# Shaping a minibinder against a Paenibacillus RidA family protein

The starting design is an 82-residue helical minibinder that rests against surface loops of its target, a RidA family protein from Paenibacillus. Everything said here about structure and binding comes from computational prediction, not from measurement.

Target sequence: MTNKTSLPFSLSSRLGSAVYVSGQVGLDPVSGAVVGPTLEEQTVQTMRNIQSILKGEGLDFSDVKKVSVYLIKREFFDEFNEIYVRYFEEPYPARTTIYCDLNYDLLVEIDVVAESNEHAQRCSASG

Starting binder sequence: SKREEAHRGLTEEEKRLVDKAFAVFKALFAEGKRKGGRVVMVKSPWSKWLRKNAGDKYEKIYSAANILILAFLEEERRRAQQ

In silico complex, binder last:
Amino acid sequence: MTNKTSLPFSLSSRLGSAVYVSGQVGLDPVSGAVVGPTLEEQTVQTMRNIQSILKGEGLDFSDVKKVSVYLIKREFFDEFNEIYVRYFEEPYPARTTIYCDLNYDLLVEIDVVAESNEHAQRCSASG
Amino acid sequence: SKREEAHRGLTEEEKRLVDKAFAVFKALFAEGKRKGGRVVMVKSPWSKWLRKNAGDKYEKIYSAANILILAFLEEERRRAQQ
Repeated sequence: MTNKTSLPFSLSSRLGSAVYVSGQVGLDPVSGAVVGPTLEEQTVQTMRNIQSILKGEGLDFSDVKKVSVYLIKREFFDEFNEIYVRYFEEPYPARTTIYCDLNYDLLVEIDVVAESNEHAQRCSASG
Repeated sequence: SKREEAHRGLTEEEKRLVDKAFAVFKALFAEGKRKGGRVVMVKSPWSKWLRKNAGDKYEKIYSAANILILAFLEEERRRAQQ
């Protein structure tokens, strides 16, 4: 991302095999604008932003073990789940969902914790 | 054109509101640029204005104006790179 602002947090951080991904929102990474007014548009973009960070760590959604979801309205719960389920397969990651205010016209924010397979791969190469 | 795409399927009143919403965004963007603000900070007062002015049509007009806004922002980015 060539137009990323300098904010006091990392896109991701590691603790052992765990990769913690900072909360992502429905911003277009090129323009910096909220992608649209709807929960679906923002959730889809949020998931794309998470996917980009995971790919940079050599991971994907199947490696996610914990998801934190922040929605501005209780009324969004069912619609959010219909969108969310597109990105995961059973067994689903652990999840917390809460309702709170968000900046600007953002409707949803999501962070994840994923598990890296680096140790398993390097052990199999044992030299 | 992007304006034709943004106007597709809209009434004449809705087209005028889309054009006005885009003009309001451009004015706020110009002010924000002089102050060094991020694009998302410009869009927040813009969406508040739109909520007041579009009523029940907020999502429709937002989405239509956004076609123009995203194209405008892409052009602004290109010019800043030259």

The binder's third and fourth helices make most of the contact. On helix 3, V40, M41 and S44 gather around the target's Y104, and K43 hydrogen-bonds to the backbone of target V34. Helix 4 follows the target loop from V30 to P37. Its Y62 lies on target G36 and P37 and hydrogen-bonds to target D105, while its N66 bonds to the backbone of target V35.

Each variant below carries replacements in the binder and is compared with the parent sequence, meaning the best design up to that point.

## Contacts with the target's loops

The modeled complex suggests that V40Y with N66D greatly loosens binding. In the parent, V40 fits against target L27 and Y104, and N66 bonds to the target backbone; the variant has no reliable placement at all. Tyrosine may be too large for the valine's space, and aspartate cannot donate a hydrogen bond as asparagine does. Either could be responsible, and the parent stays.

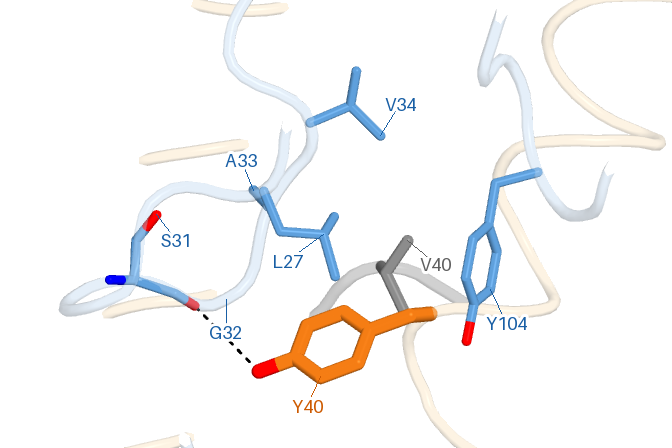
V40Y near target L27, A33 and Y104, with the old side chain in gray, the new one in orange and target residues in blue. Each close-up shows one of several predicted models, with close polar atoms joined by dashes; only those that persist from model to model count as bonds in the text.

With M41W and Y62I, the binder is predicted to bind far less readily. M41 leans on target Y104, and Y62 covers target G36 and P37, but the variant settles into no dependable pose. A branched isoleucine may cover that flat stretch poorly compared with a ring, although the bulky tryptophan could also be at fault. Neither replacement is kept.

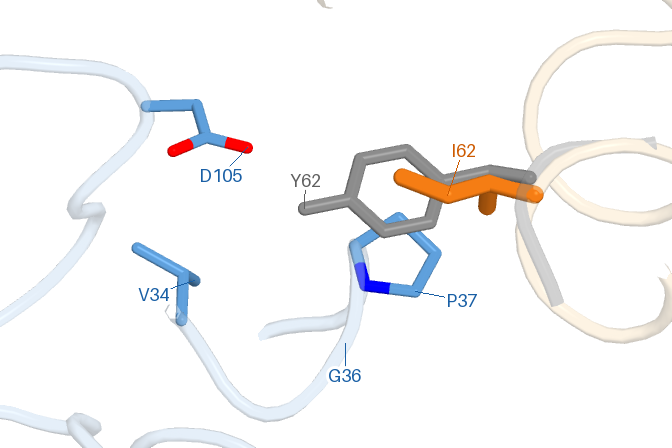
Y62I, laid onto the parent's pose, with target V34, G36, P37 and D105.

The calculations indicate that P45E with E59P favors complex formation. Position 45 has no steady target contact before or after, and P59 only grazes the target P37 that E59 rested against. Elsewhere, binder K43 gains packing on target A33, and S47 gains a hydrogen bond to target D105. Because proline restricts the backbone, removing one from helix 3 and adding one to helix 4 may adjust how the helices sit. This variant becomes the parent sequence.

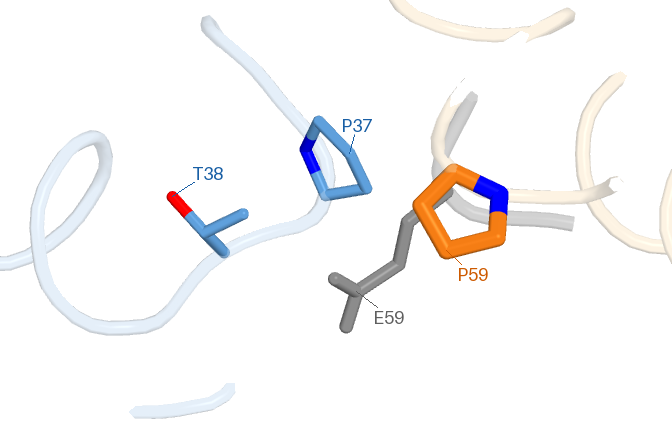
E59P beside target P37 and T38.

The next change is K33R with Y62F, and the predicted outcome is a steep decline. In this parent, K33 on helix 2 has no steady target contact, and Y62 lies on target G36 and P37 without its earlier bond to D105. The variant cannot be placed with confidence. Both replacements are conservative, and the contacts do not explain the loss. The parent is retained.

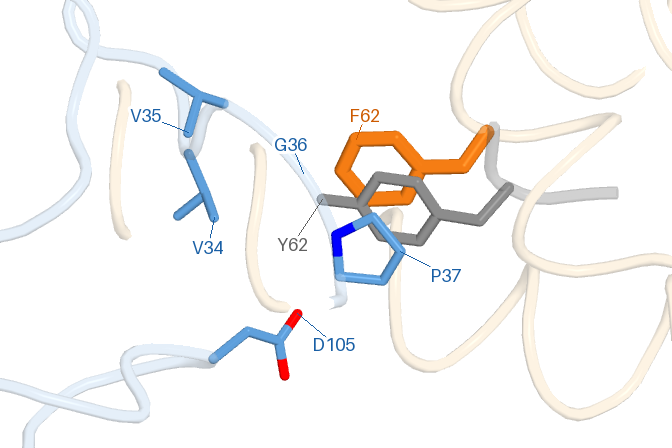
Y62F with target V34 to P37 and D105.

## Helix 3 and the rim of the interface

In the variant with M41E, K43Y and K48R, the binder's modeled hold on the target is stronger. Y43 gives up the lysine's hydrogen bond to the backbone of target V34 and instead packs on A33 and V34, small nonpolar residues that suit a ring. E41 still leans on target Y104, and R48 makes no steady contact.

Around them, binder N66 gains a bond to the V34 backbone and L73 reaches target A33, while V39 leaves A33 and V40 loses a backbone bond to target G32. The rearrangement around Y43 is a plausible source of the gain, but no replacement is tested alone. All three are carried forward.

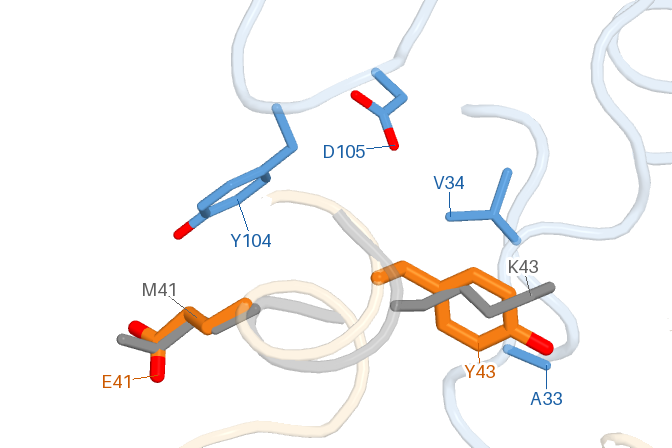
K43Y and M41E with target A33, V34, Y104 and D105.

Predicted affinity following R38E and R77E turns out much lower. R38, in the loop before helix 3, packs on target T5, whereas E38 only brushes T2 and K4. Position 77 stays against target V30, and binder R51 gains a salt bridge to target D105. The weaker loop contact or the large shift toward negative charge may outweigh that bridge. The parent stands.

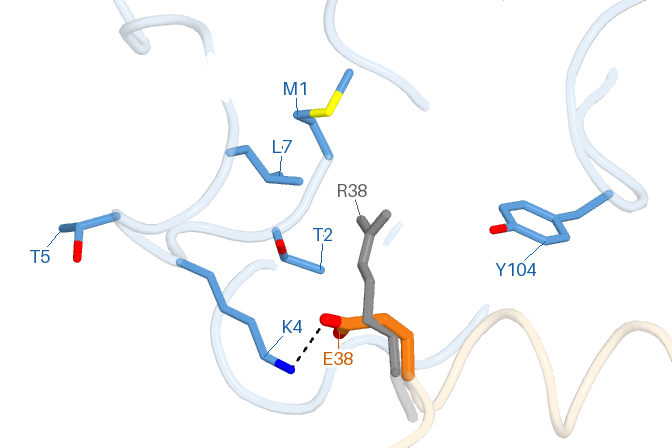
R38E near target T2, K4, T5 and Y104.

The modeled complex suggests that F29I with K33F leaves binding about the same. Both helix 2 positions touch target M1 in the parent and neither does so steadily afterward; binder L73 also slips off target A33. A chain end is often mobile, which may be why contact with M1 seems to count for little. The parent is unchanged.

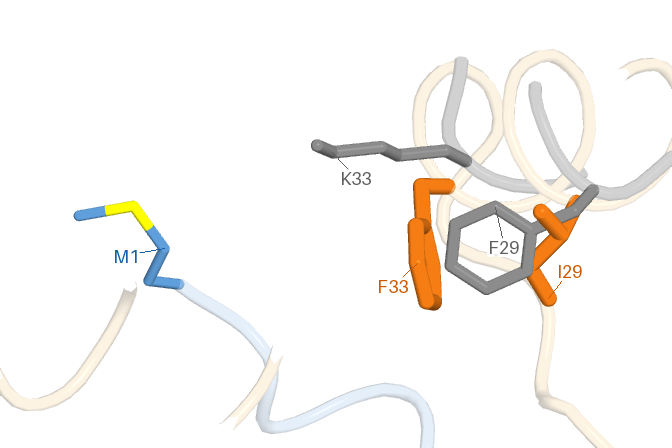
K33F and F29I near target M1.

## Helices 3 and 4 along the A33–P37 stretch

Carrying Y62T, N66V and R77K, the binder is expected to bind much less readily. No credible pose emerges. Threonine is too short to replace a ring over target G36 and P37, and valine's side chain cannot reproduce N66's hydrogen bonds to the backbone of target V34 and V35. These losses seem likelier causes than the mild change beside target V30. The variant is set aside.

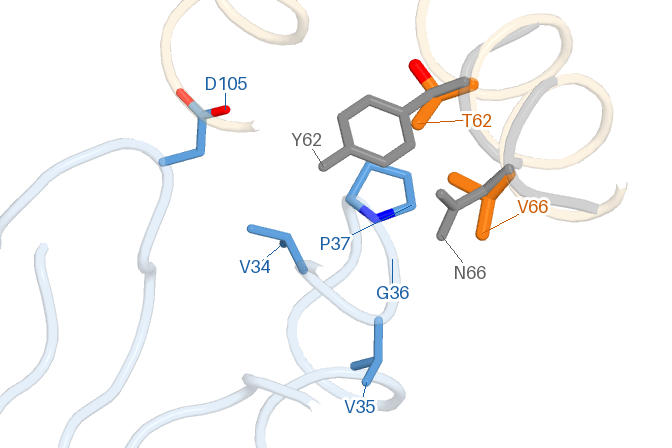
Y62T and N66V, laid onto the parent's pose, with target V34 to P37 and D105.

By calculation, Y43W with S44N strongly disfavors complex formation. In the parent, Y43 lies on target A33 and V34, and S44 sits against target Y104. Both new side chains are larger and the variant's position is uncertain, so crowding along helix 3 is a reasonable guess. Neither is adopted.

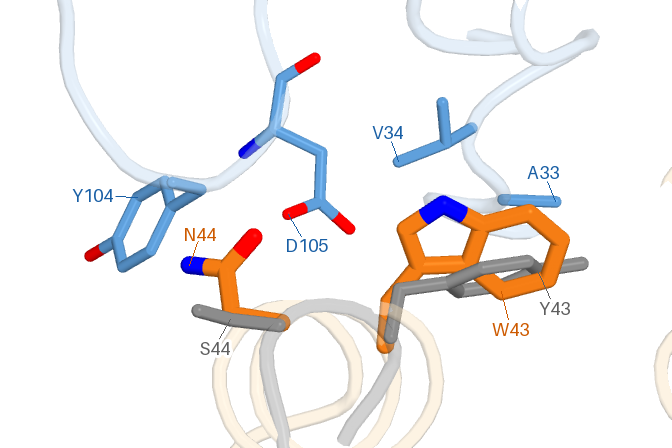
Y43W and S44N, laid onto the parent's pose, with target A33, V34, Y104 and D105.

Another variant combines Y43E and L70V, and the computed outcome is a large decline. It has no trustworthy pose. L70 only skims target A33, so suspicion falls more on position 43, where a negative charge replaces the ring covering nonpolar A33 and V34. The parent remains in place.

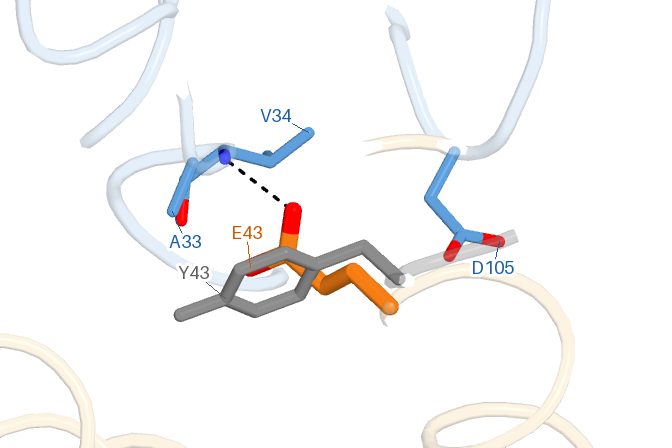
Y43E with target A33, V34 and D105.

In the variant with Y62H, S63V and R77S, the predicted hold is far weaker. The modeling finds no convincing placement. Histidine keeps a ring for target G36 and P37, but a smaller, more polar one, and serine probably cannot match R77's reach to target V30. S63 has only glancing contact with the target's P37 and E41. The effects cannot be separated, and all three are dropped.

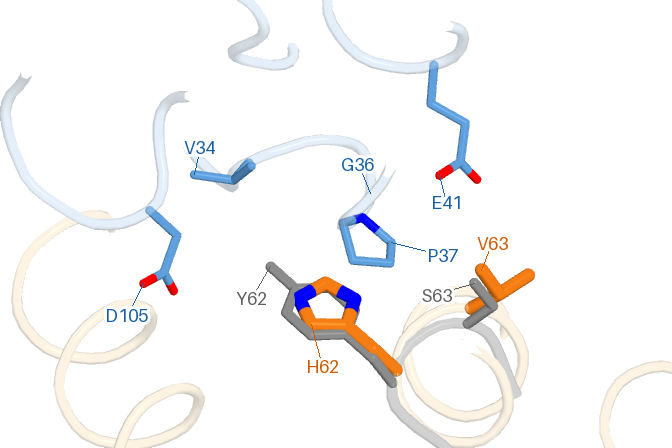
Y62H and S63V with target V34, G36, P37, E41 and D105.

Modeled affinity following A27E and Y62W is much lower. Position 27 stays clear of the target. W62 spreads across target V34, V35, G36 and P37, and the bridge from binder R51 to target D105 appears again. However, N66 loses its hydrogen bonds to the target backbone, and L73 leaves target A33. The larger ring appears to gain surface at the expense of its neighbors' fit, and the parent is kept.

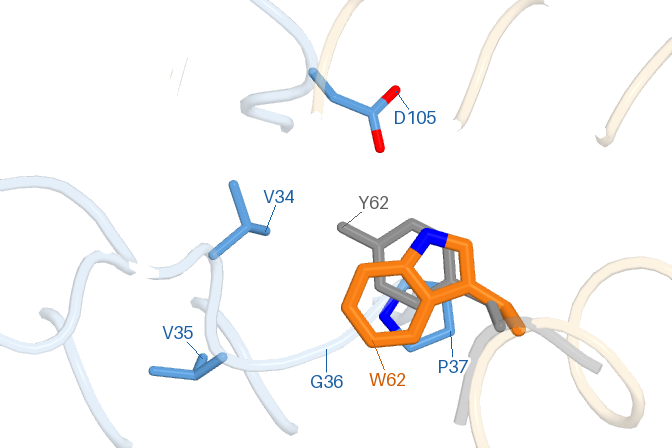
Y62W with target V34 to P37 and D105.

The modeled complex suggests that G37M with P59F loosens binding considerably. F59 packs on target P37 and T38, where proline hardly reached, and binder R51 again pairs with target D105. Like the glycine before it, M37 has only faint contact with the target's N-terminus. The contacts do not account for the drop; the binder may depend on the backbone shapes that glycine and proline favor. The parent carries on.

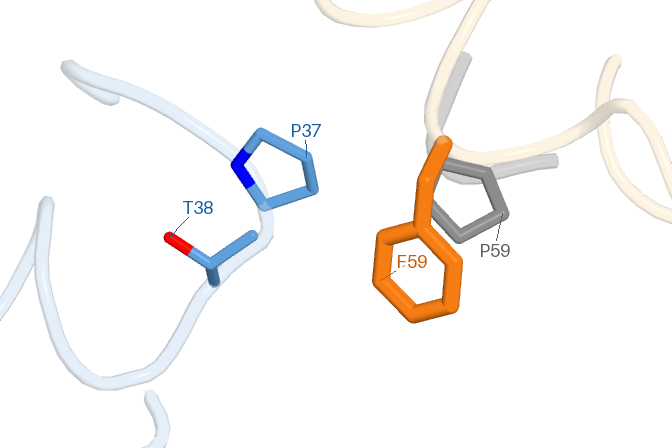
P59F beside target P37 and T38.

## The binder's loop and the center of the interface

Given R38M and Y62F, the binder is predicted to bind more readily. M38 trades the arginine's contact with target T5 for packing on Y104, a good partner for a flexible, nonpolar side chain. F62 keeps target G36 and P37 and adds V34. Binder S44 now hydrogen-bonds to target D105, and R48, inherited from an earlier step, forms a salt bridge with it.

Y62F also appeared in a poorly scoring variant, with K33R and a different parent, so its effect may depend on context and it cannot take the credit alone. Both replacements enter the parent sequence.

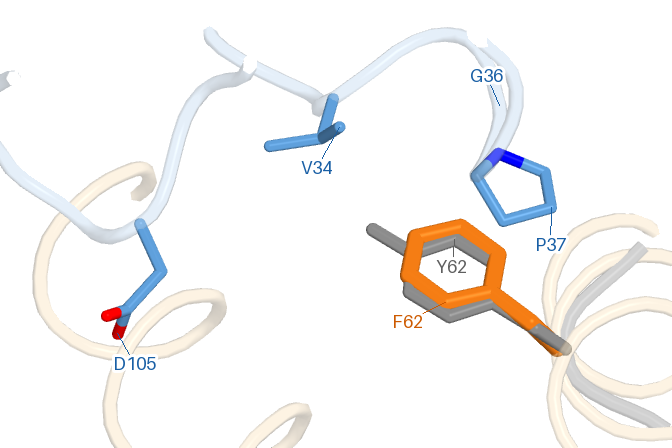
Y62F with target V34, G36, P37 and D105.

The calculations indicate that K33L with Y43F disfavors complex formation. L33 still touches target M1, and F43 still packs on target A33 and V34, but binder L73 loses A33. That contact also disappeared earlier at no evident cost, so it is a weak explanation. The tyrosine hydroxyl may help in a way the contacts do not show. The parent stays.

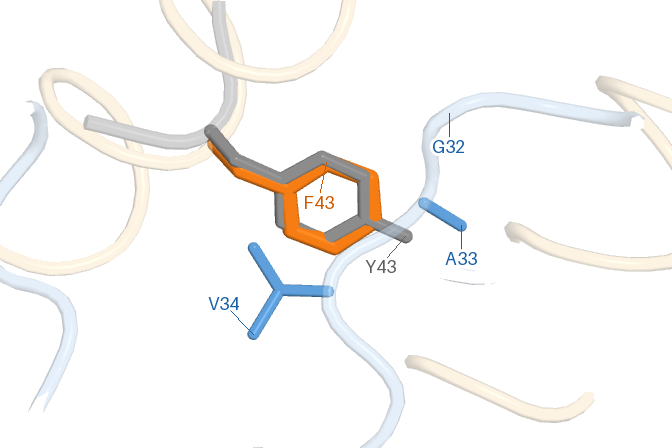
Y43F with target G32, A33 and V34.

The binder next receives M38K and F62I, and the expected outcome is a sharp decline. The variant has no well-defined pose. Lysine brings a charge to where methionine lies on target Y104, and isoleucine removes the ring from target V34, G36 and P37. As this is isoleucine's second failure at position 62, nonpolar character alone is probably insufficient there. Neither replacement is retained.

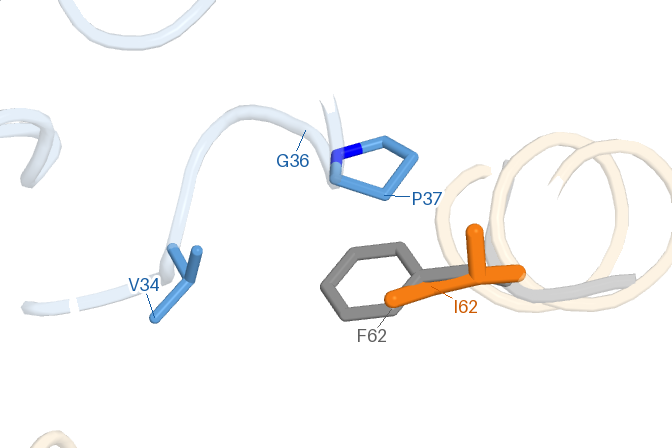
F62I, laid onto the parent's pose, with target V34, G36 and P37.

In the N66K and L70M variant, the computed hold is much weaker. Its placement is again unreliable. L70 has little contact with target A33 to lose, but N66 bonds to the backbone of target V34 and V35. Asparagine's short amide can both donate and accept hydrogen bonds, a pairing that lysine, aspartate and valine side chains all lack. The parent is preserved.

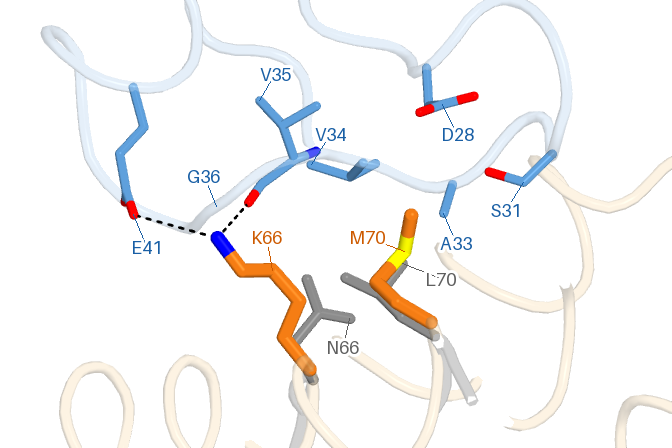
N66K and L70M with target D28, S31, A33 to G36 and E41.

Predicted affinity following V40L and R48Y is far lower. L40 keeps the contacts with target L27 and Y104, but Y48 loses the salt bridge to target D105, and S44's bond to D105 goes too. Binder S47 and R51 engage D105 instead, and M38 picks up target K4. These substitutes apparently do not compensate, though the larger leucine may also disturb the fit. The variant is discarded.

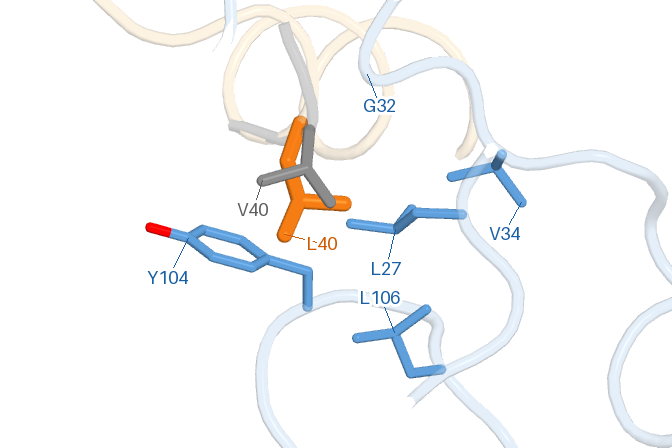
V40L with target L27, G32, V34, Y104 and L106.

The modeled complex suggests that Y43G, S63W and L73W together loosen binding drastically. No stable placement is found. Glycine removes the side chain covering target A33 and V34. The tryptophans add bulk where S63 skirts the target's P37 and E41 and where L73 meets A33. Any of these could spoil the fit, and the parent stands.

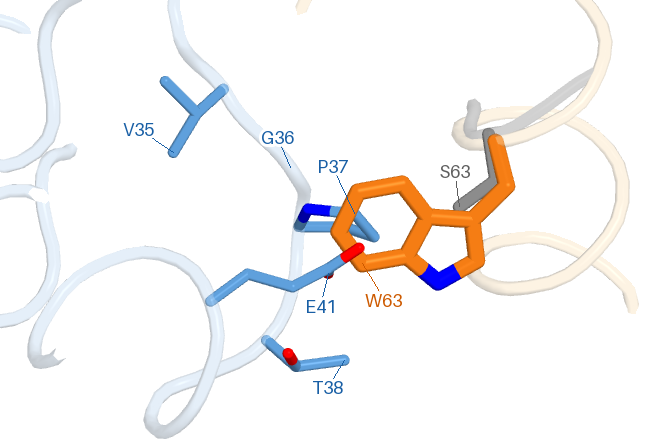
S63W, laid onto the parent's pose, with target V35 to T38 and E41.

## The assembled interface

The best design overall carries R38M, M41E, K43Y, P45E, K48R, E59P and Y62F. It is predicted to bind far better than the starting design, and its interface is modeled with confidence.

Final binder sequence: SKREEAHRGLTEEEKRLVDKAFAVFKALFAEGKRKGGMVVEVYSEWSRWLRKNAGDKYPKIFSAANILILAFLEEERRRAQQ

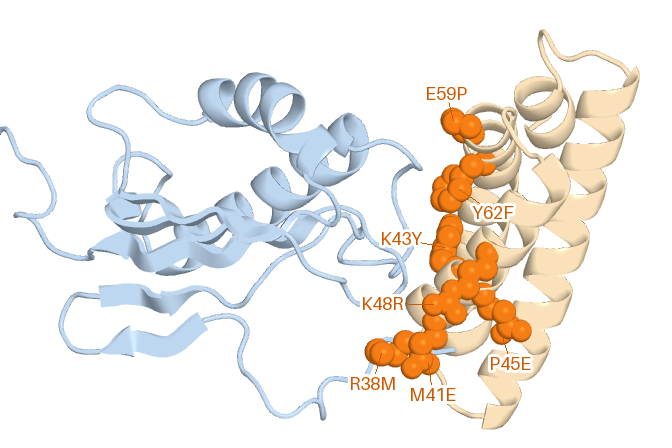
The final complex, with the target in pale blue, the binder in pale orange and side chains that differ from the start as orange spheres.

## What this target wants from a binder

Because replacements come in groups, these preferences are inferences. Along the target's A33–P37 stretch, the predictions favor medium-sized aromatic rings and a well-placed amide: tyrosine at binder position 43, phenylalanine or tyrosine at 62, and asparagine at 66 to pair with the target backbone. L73 and R77 extend the contact to target A33 and V30.

Around target Y104, the predictions favor methionine at binder position 38 and compact side chains at 40 and 44, namely valine and serine, with glutamate accepted at 41. Target D105 is best served by S44 and a positive arginine at 48. Outside the main contacts, they favor retaining the binder's G37 and the E45 and P59 combination, while contact between helix 2 and target M1 looks dispensable.

The predictions argue against tryptophan or non-aromatic side chains at 43 and 62, histidine at 62, extra bulk at 40 and 44, replacing N66, and making 38 and 77 acidic together. They also caution against judging a design by added contacts: broader packing from W62 or F59, and the salt bridge from R51, appear only in variants predicted to bind much worse.